# Tuning a minibinder against a sensor histidine kinase

The binder covers a surface of a Clostridium beijerinckii sensor histidine kinase formed by a helix, neighbouring strands and connecting loops. Hydrophobic side chains lie there among charged and polar ones. The binder, a 63-residue minibinder, meets this surface with its first and second helices.

Target sequence: MTVKLEYEMQPLNIQSFFISELIRKVVVGYLNNLYDNKYTLELSISDDVQGYKINGDMRLFERALNNIIGNSIKHNKNGCDIFIELKKQNNGCMIEIKDNGTGFTEDVLENLTASNEMPSGVSHGLGLFIVKQIIAVHGGETYFKNWENGSIISLWIPEM

Starting binder sequence: MKDIVRLVAKYVKELEEIAYENGNLEGFRLADKILIYAFKNRFTLSPEELKKFMEEAIKKFKK

All structures and outcomes here are computed, and none has been tested in the laboratory. Each variant is compared with the parent sequence, meaning the best design up to that point. Mutations always refer to the binder.

## F28W

Judge the F28W variant: does binding to the target drop?

Prediction: No, it is expected to hold about steady. In binder helix 2, F28 rests against target Q50. Tryptophan also reaches target F18, R24 and G51 and hydrogen bonds to E21. However, binder Y20 loses contacts with target E21 and Q50, and binder K40 loses its salt bridge to target E42, so gains and losses may cancel. The mutation is not kept.

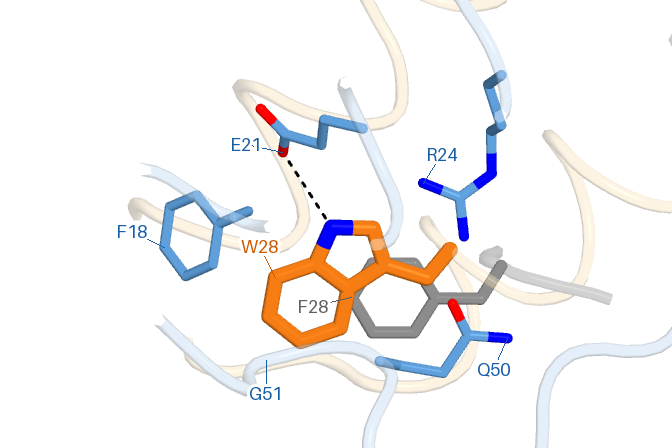
F28W, with the old side chain in gray, the new one in orange and target F18, E21, R24, Q50 and G51 in blue. Throughout, dashed lines are the polar contacts of just the one model drawn; some don't hold up in repeat predictions, and the text doesn't count them.

## Y20K and A31W

How would binding shift if the binder took on Y20K and A31W?

Prediction: It would likely weaken sharply. Y20, in helix 1, lies against target F18 and E21 and hydrogen bonds to the Q50 backbone, while A31, in helix 2, grazes target R24. The variant cannot be placed reliably on the target. Lost tyrosine contacts or crowding by tryptophan could be responsible, and neither mutation is kept.

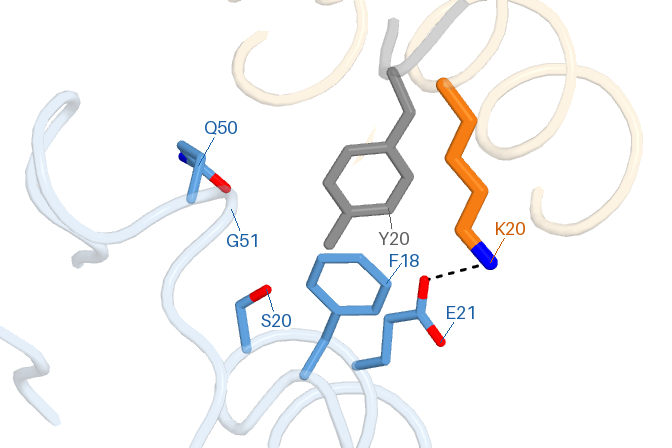
Y20K beside target F18, E21 and Q50.

## E16G and A38V

Should I expect E16G with A38V to boost binding?

Prediction: No, expect a decline. E16, in helix 1, forms a salt bridge with target R24, whereas glycine makes no lasting contact and tends to destabilize helices. Binder position 38 touches target L31 as either alanine or valine. E16G seems the likelier cause, though it is not tested alone. The parent sequence stands.

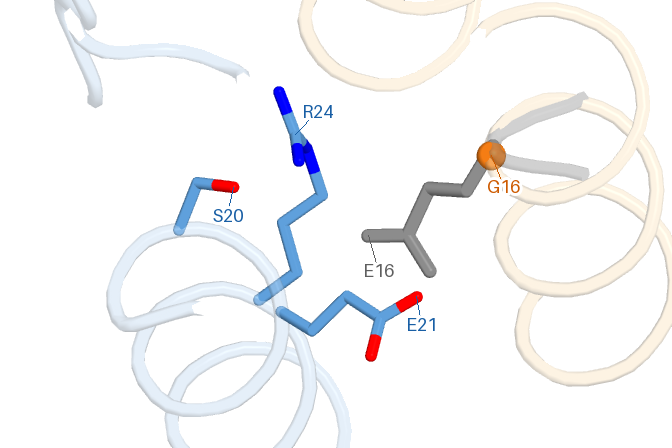
E16G near target S20, E21 and R24.

## K40R

Can you tell me how binding shifts, if at all, with K40R?

Prediction: Modelled binding shifts upward. Lysine and arginine at this helix 2 position both form a salt bridge with target E42. Arginine's broad guanidinium group may pair better with the carboxylate, but the contacts themselves show no difference. K40R joins the parent sequence.

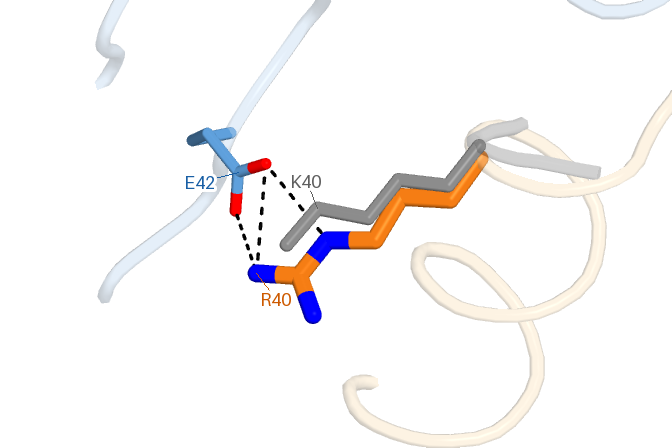
K40R opposite target E42.

## R29W

Would the R29W variant be a stronger or a weaker candidate for binding?

Prediction: Much weaker, by the computed result. R29, in helix 2, forms a salt bridge with target D47. Tryptophan still touches and hydrogen bonds to that aspartate but has no charge, suggesting that the charge pairing is what matters. R29 stays.

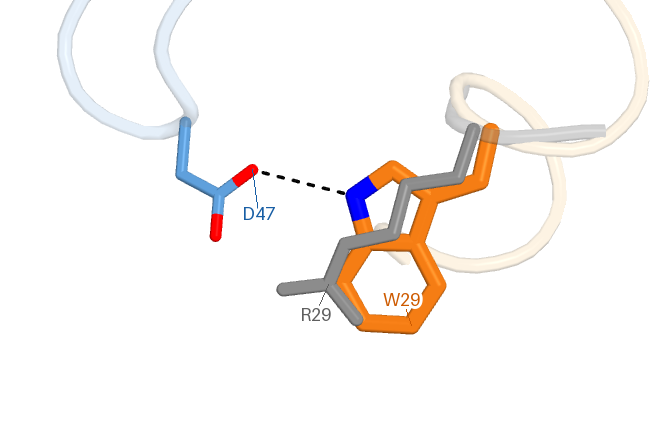
R29W next to target D47.

## R29E

Judge the R29E variant: does binding drop?

Prediction: Yes, predicted binding drops steeply. The salt bridge with target D47 gives way to neighbouring negative charges, and polar contacts gained elsewhere do not compensate. Together with R29W, this points to a need for positive charge here. The parent sequence is unchanged.

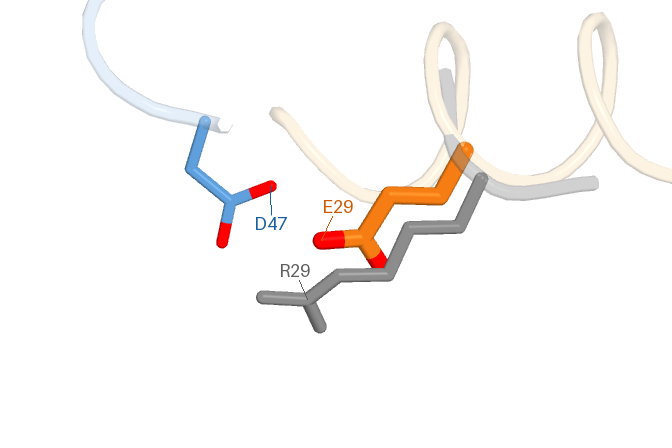
R29E facing target D47.

## L35I and F43T

How would binding shift with L35I and F43T together?

Prediction: It would probably not shift much. In helix 2, L35 sits against target R24, V27 and V28, and isoleucine retains R24 and V28. Binder F43 covers target loop residues Y35, D36 and N37, while threonine only brushes N37. New contacts, including binder V5 and V8 against target V28, may offset the losses. Neither mutation is carried forward.

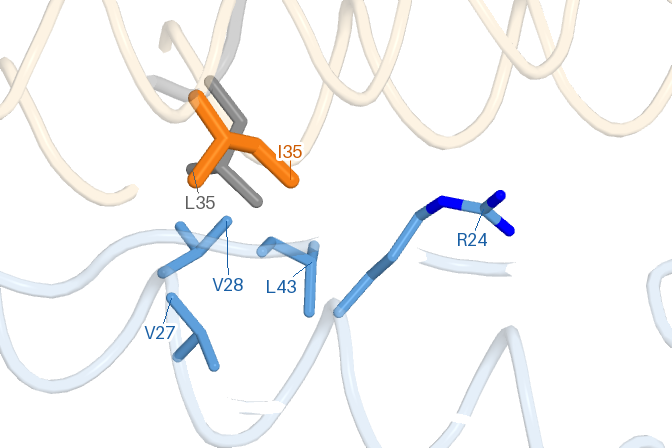
L35I among target R24, V27, V28 and L43.

## K2Q and L35K

Should I expect K2Q with L35K to boost binding?

Prediction: No, expect a large decline. No dependable bound arrangement emerges. K2, in helix 1, hardly reaches target N32, whereas binder L35 nestles against target V27 and V28. Placing a charge on that hydrophobic patch is the more plausible cause, although the effects are not separated. Both mutations are discarded.

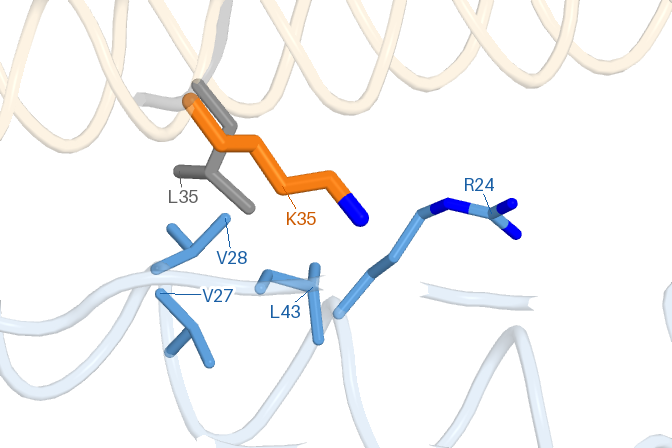
L35K laid onto the parent's pose, with target R24, V27, V28 and L43.

## A9F

Would A9F make a stronger or a weaker candidate?

Prediction: Weaker, as modelled. A9, in helix 1, only skims target V28, while phenylalanine presses against both K25 and V28. Binder R42 meanwhile loses contact with target L31, so the bulky ring may disturb the fit elsewhere. Alanine stays.

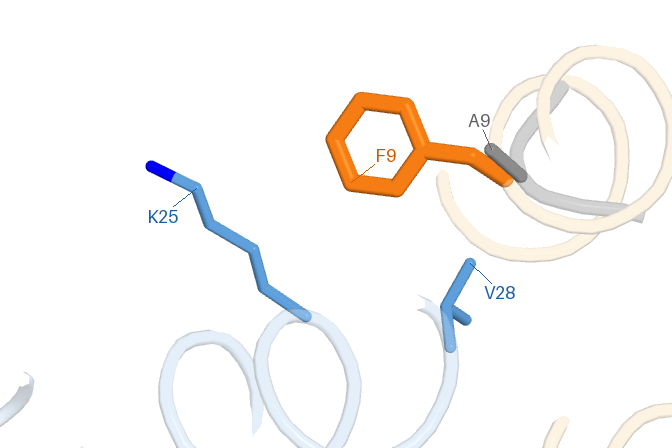
A9F beside target K25 and V28.

## D32E and R42W

Can you tell me how binding shifts, if at all, with D32E and R42W?

Prediction: Computed binding shifts far downward. In helix 2, D32 forms a salt bridge with target R24, and R42 hydrogen bonds to the backbone of target L34, D36 and Y39. Glutamate lengthens the acid's reach, and tryptophan cannot reproduce arginine's hydrogen bonding. Either could matter, but the variant's placement is too uncertain to tell. Neither is kept.

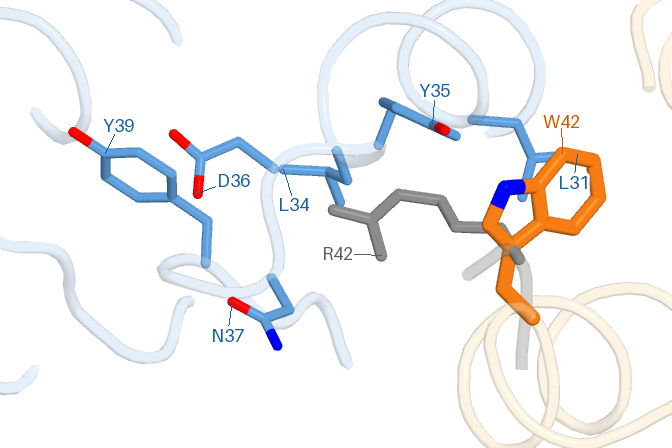
R42W with target L31, L34, D36 and Y39.

## F43V

Judge the F43V variant: does binding drop?

Prediction: Yes, it is expected to drop. Valine keeps phenylalanine's contacts with target D36 and N37 but misses Y35. Reduced coverage of the loop may be the cost, though F43T is tolerated alongside L35I, so the ring's value seems to depend on context. F43 stays.

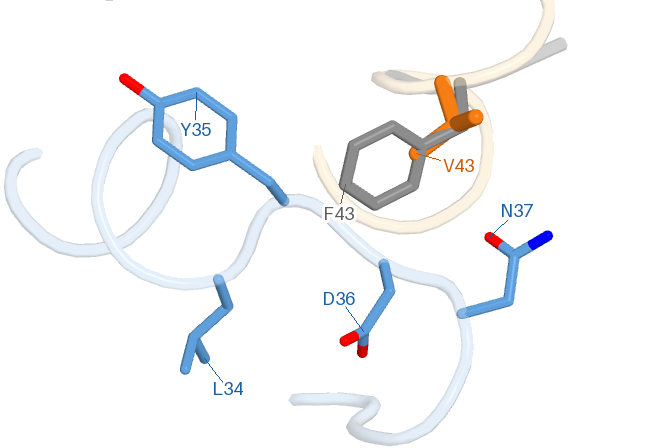
F43V at target L34, Y35, D36 and N37.

## L35T

How would binding shift if the binder took on L35T?

Prediction: It would likely weaken. Threonine still meets target V27 and V28 but loses R24 and brings a hydroxyl to a nonpolar patch. With the isoleucine and lysine variants, this suggests that binder position 35 suits a sizeable hydrophobic side chain. Leucine is retained.

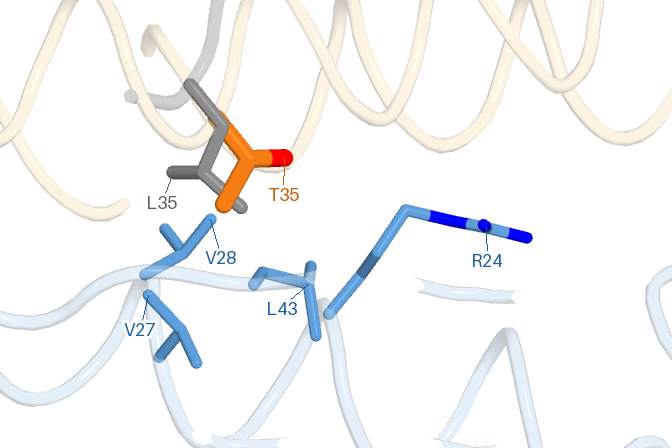
L35T near target R24, V27, V28 and L43.

## D32K

Should I expect D32K to boost binding?

Prediction: No, expect a steep decline. The aspartate that pairs with target R24 becomes positively charged, and the binder no longer settles into a trustworthy position. Replacing attraction with repulsion is a reasonable explanation. D32 stays.

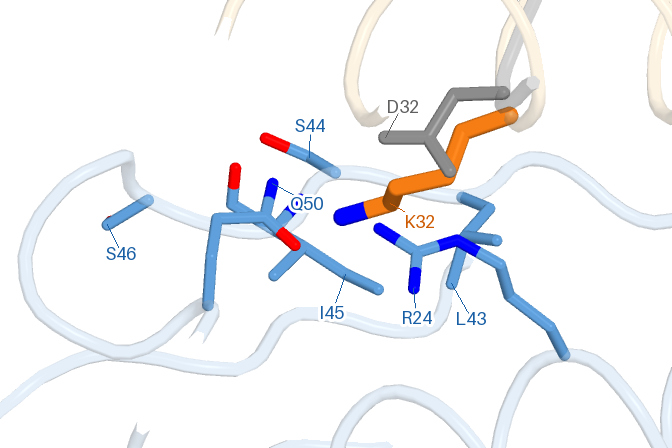
D32K laid onto the parent's pose, with target R24, L43, I45 and Q50.

## I36M and F39V

Can you tell me how binding shifts, if at all, with I36M and F39V?

Prediction: Modelled binding shifts upward. In helix 2, methionine keeps isoleucine's contacts with target E42 and L43. Valine keeps phenylalanine's contacts with target Y30 and L31 but gives up L34, T40 and L41. Binder K13 gains a salt bridge to target E21, and binder R42 trades hydrogen bonds to the backbone of target L34 and D36 for that of Y35.

The helix may seat more comfortably, but neither mutation can be credited alone. Both join K40R in the parent sequence.

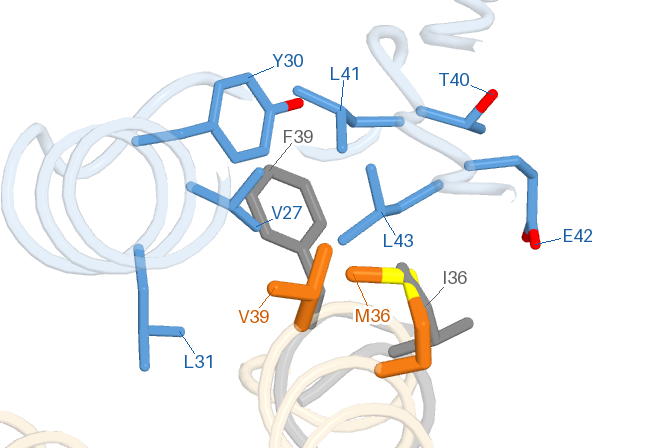
I36M and F39V with target Y30, L31, E42 and L43.

## V5L

Would the V5L variant be a stronger or a weaker candidate?

Prediction: It is expected to be weaker. Either residue at this helix 1 position touches target L31 and N32. With leucine, binder V39 loses target Y30 and binder R42 switches backbone partners, so the extra bulk may nudge the interface, though the contacts give no clear cause. Valine stays.

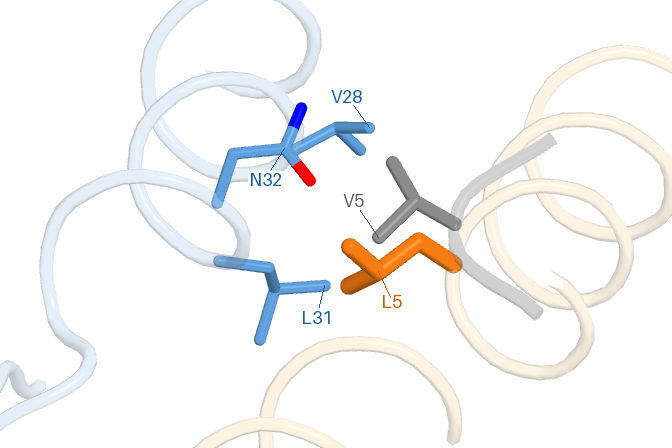
V5L beside target V28, L31 and N32.

## A9S and D32E

Judge the variant with A9S and D32E: does binding drop?

Prediction: Yes, predicted binding drops sharply. Serine, like alanine, makes only glancing contact. Glutamate touches target L43 and I45 and hydrogen bonds to Q50, but lacks aspartate's salt bridge to target R24. That loss is the likelier cause, although A9S may contribute. Neither mutation is kept.

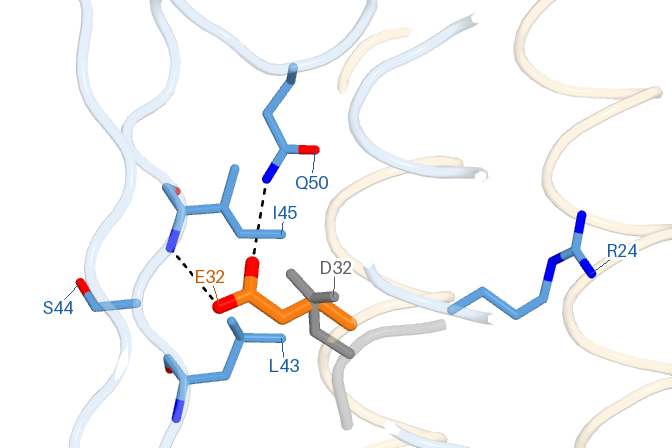
D32E among target R24, L43, I45 and Q50.

## E16D

How would binding shift if the binder took on E16D?

Prediction: It would likely weaken greatly. Aspartate keeps the salt bridge with target R24 and remains near the like-charged target E21. Binder K13 and Y20, however, lose contacts with that glutamate. The shorter side chain may pull helix 1 out of position, but the contacts do not fully explain so large a fall. E16 stays.

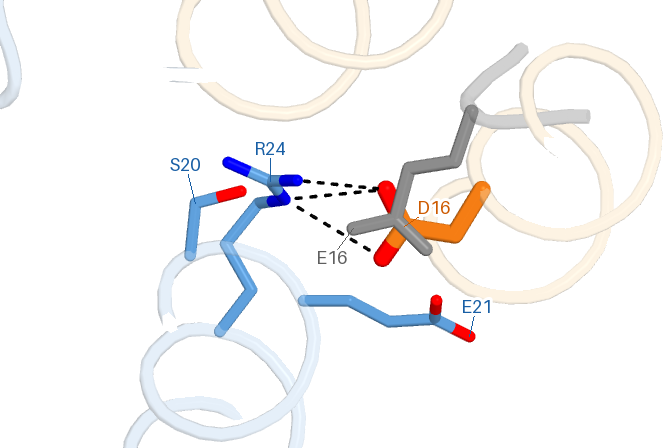
E16D with target S20, E21 and R24.

## Y20R

Should I expect Y20R to boost binding?

Prediction: Yes, a boost is expected. Arginine preserves tyrosine's packing against target F18 and E21, and replaces hydrogen bonds to target S20 and the E21 backbone with a salt bridge to E21. Binder K13 loses its own bridge to that residue.

Combining packing with charge may be the advantage. Lysine is also positive, so the earlier Y20K result may reflect A31W or lysine's different shape. Y20R joins the parent sequence.

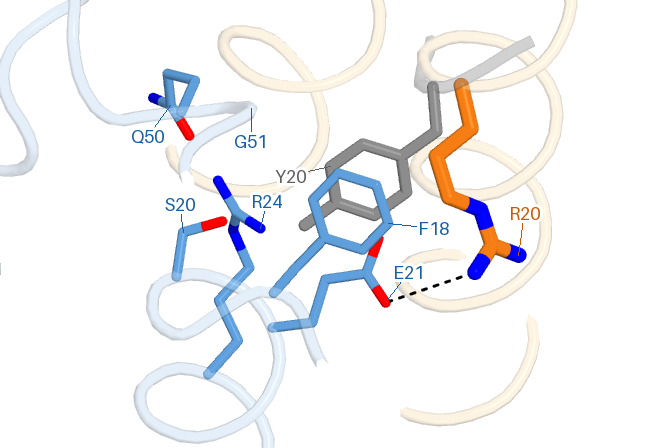
Y20R beside target F18, S20 and E21.

## V5I and F43N

Can you tell me how binding shifts, if at all, with V5I and F43N?

Prediction: Computed binding shifts downward. Isoleucine keeps valine's contacts with target L31 and N32. Asparagine hydrogen bonds to target N37 but loses phenylalanine's contact with D36. As with V5L, binder V39 parts from target Y30. Added bulk at position 5 or the missing ring at 43 could be responsible, and neither mutation is kept.

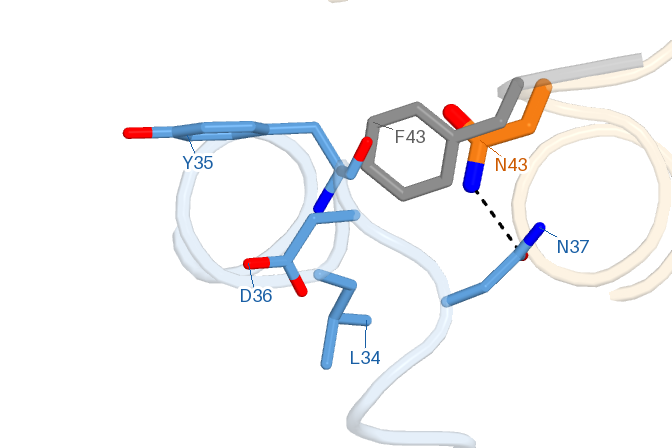
F43N at target L34, Y35, D36 and N37.

## What this target wants from a binder

The best design carries Y20R, I36M, F39V and K40R. It is predicted to bind far better than the starting design, and its interface is modelled with confidence.

Final binder sequence: MKDIVRLVAKYVKELEEIARENGNLEGFRLADKILMYAVRNRFTLSPEELKKFMEEAIKKFKK

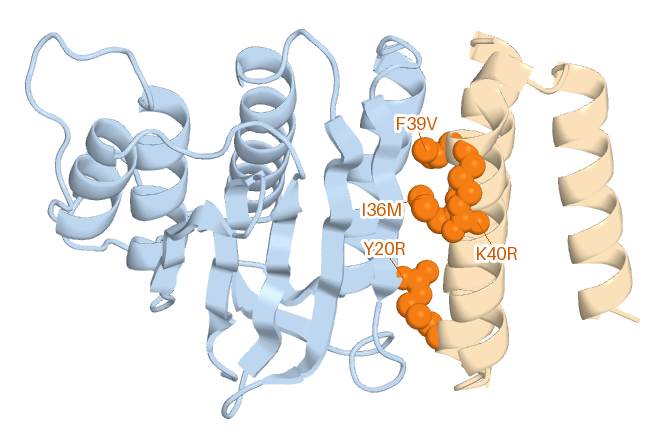
The final complex, with the target in pale blue, the binder in pale orange and side chains that differ from the start as orange spheres.

The predictions favor complementary charges with a suitable reach. Binder E16 and D32 pair with target R24, while arginines at binder positions 20, 29 and 40 pair with target E21, D47 and E42, respectively.

They also favor closely fitted hydrophobic side chains: leucine at 35 against target V27 and V28, valine at 5 against target L31, and the combination of M36 and V39. At the target loop, the best design retains binder R42 for backbone hydrogen bonding and F43 for packing, though the evidence for these is less clear-cut.

The predictions argue against reversing the charge at 29 or 32, neutralizing 29, placing polar groups at 35 or adding bulk at 5 and 9. Even exchanging aspartate and glutamate appears costly at 16, and probably at 32.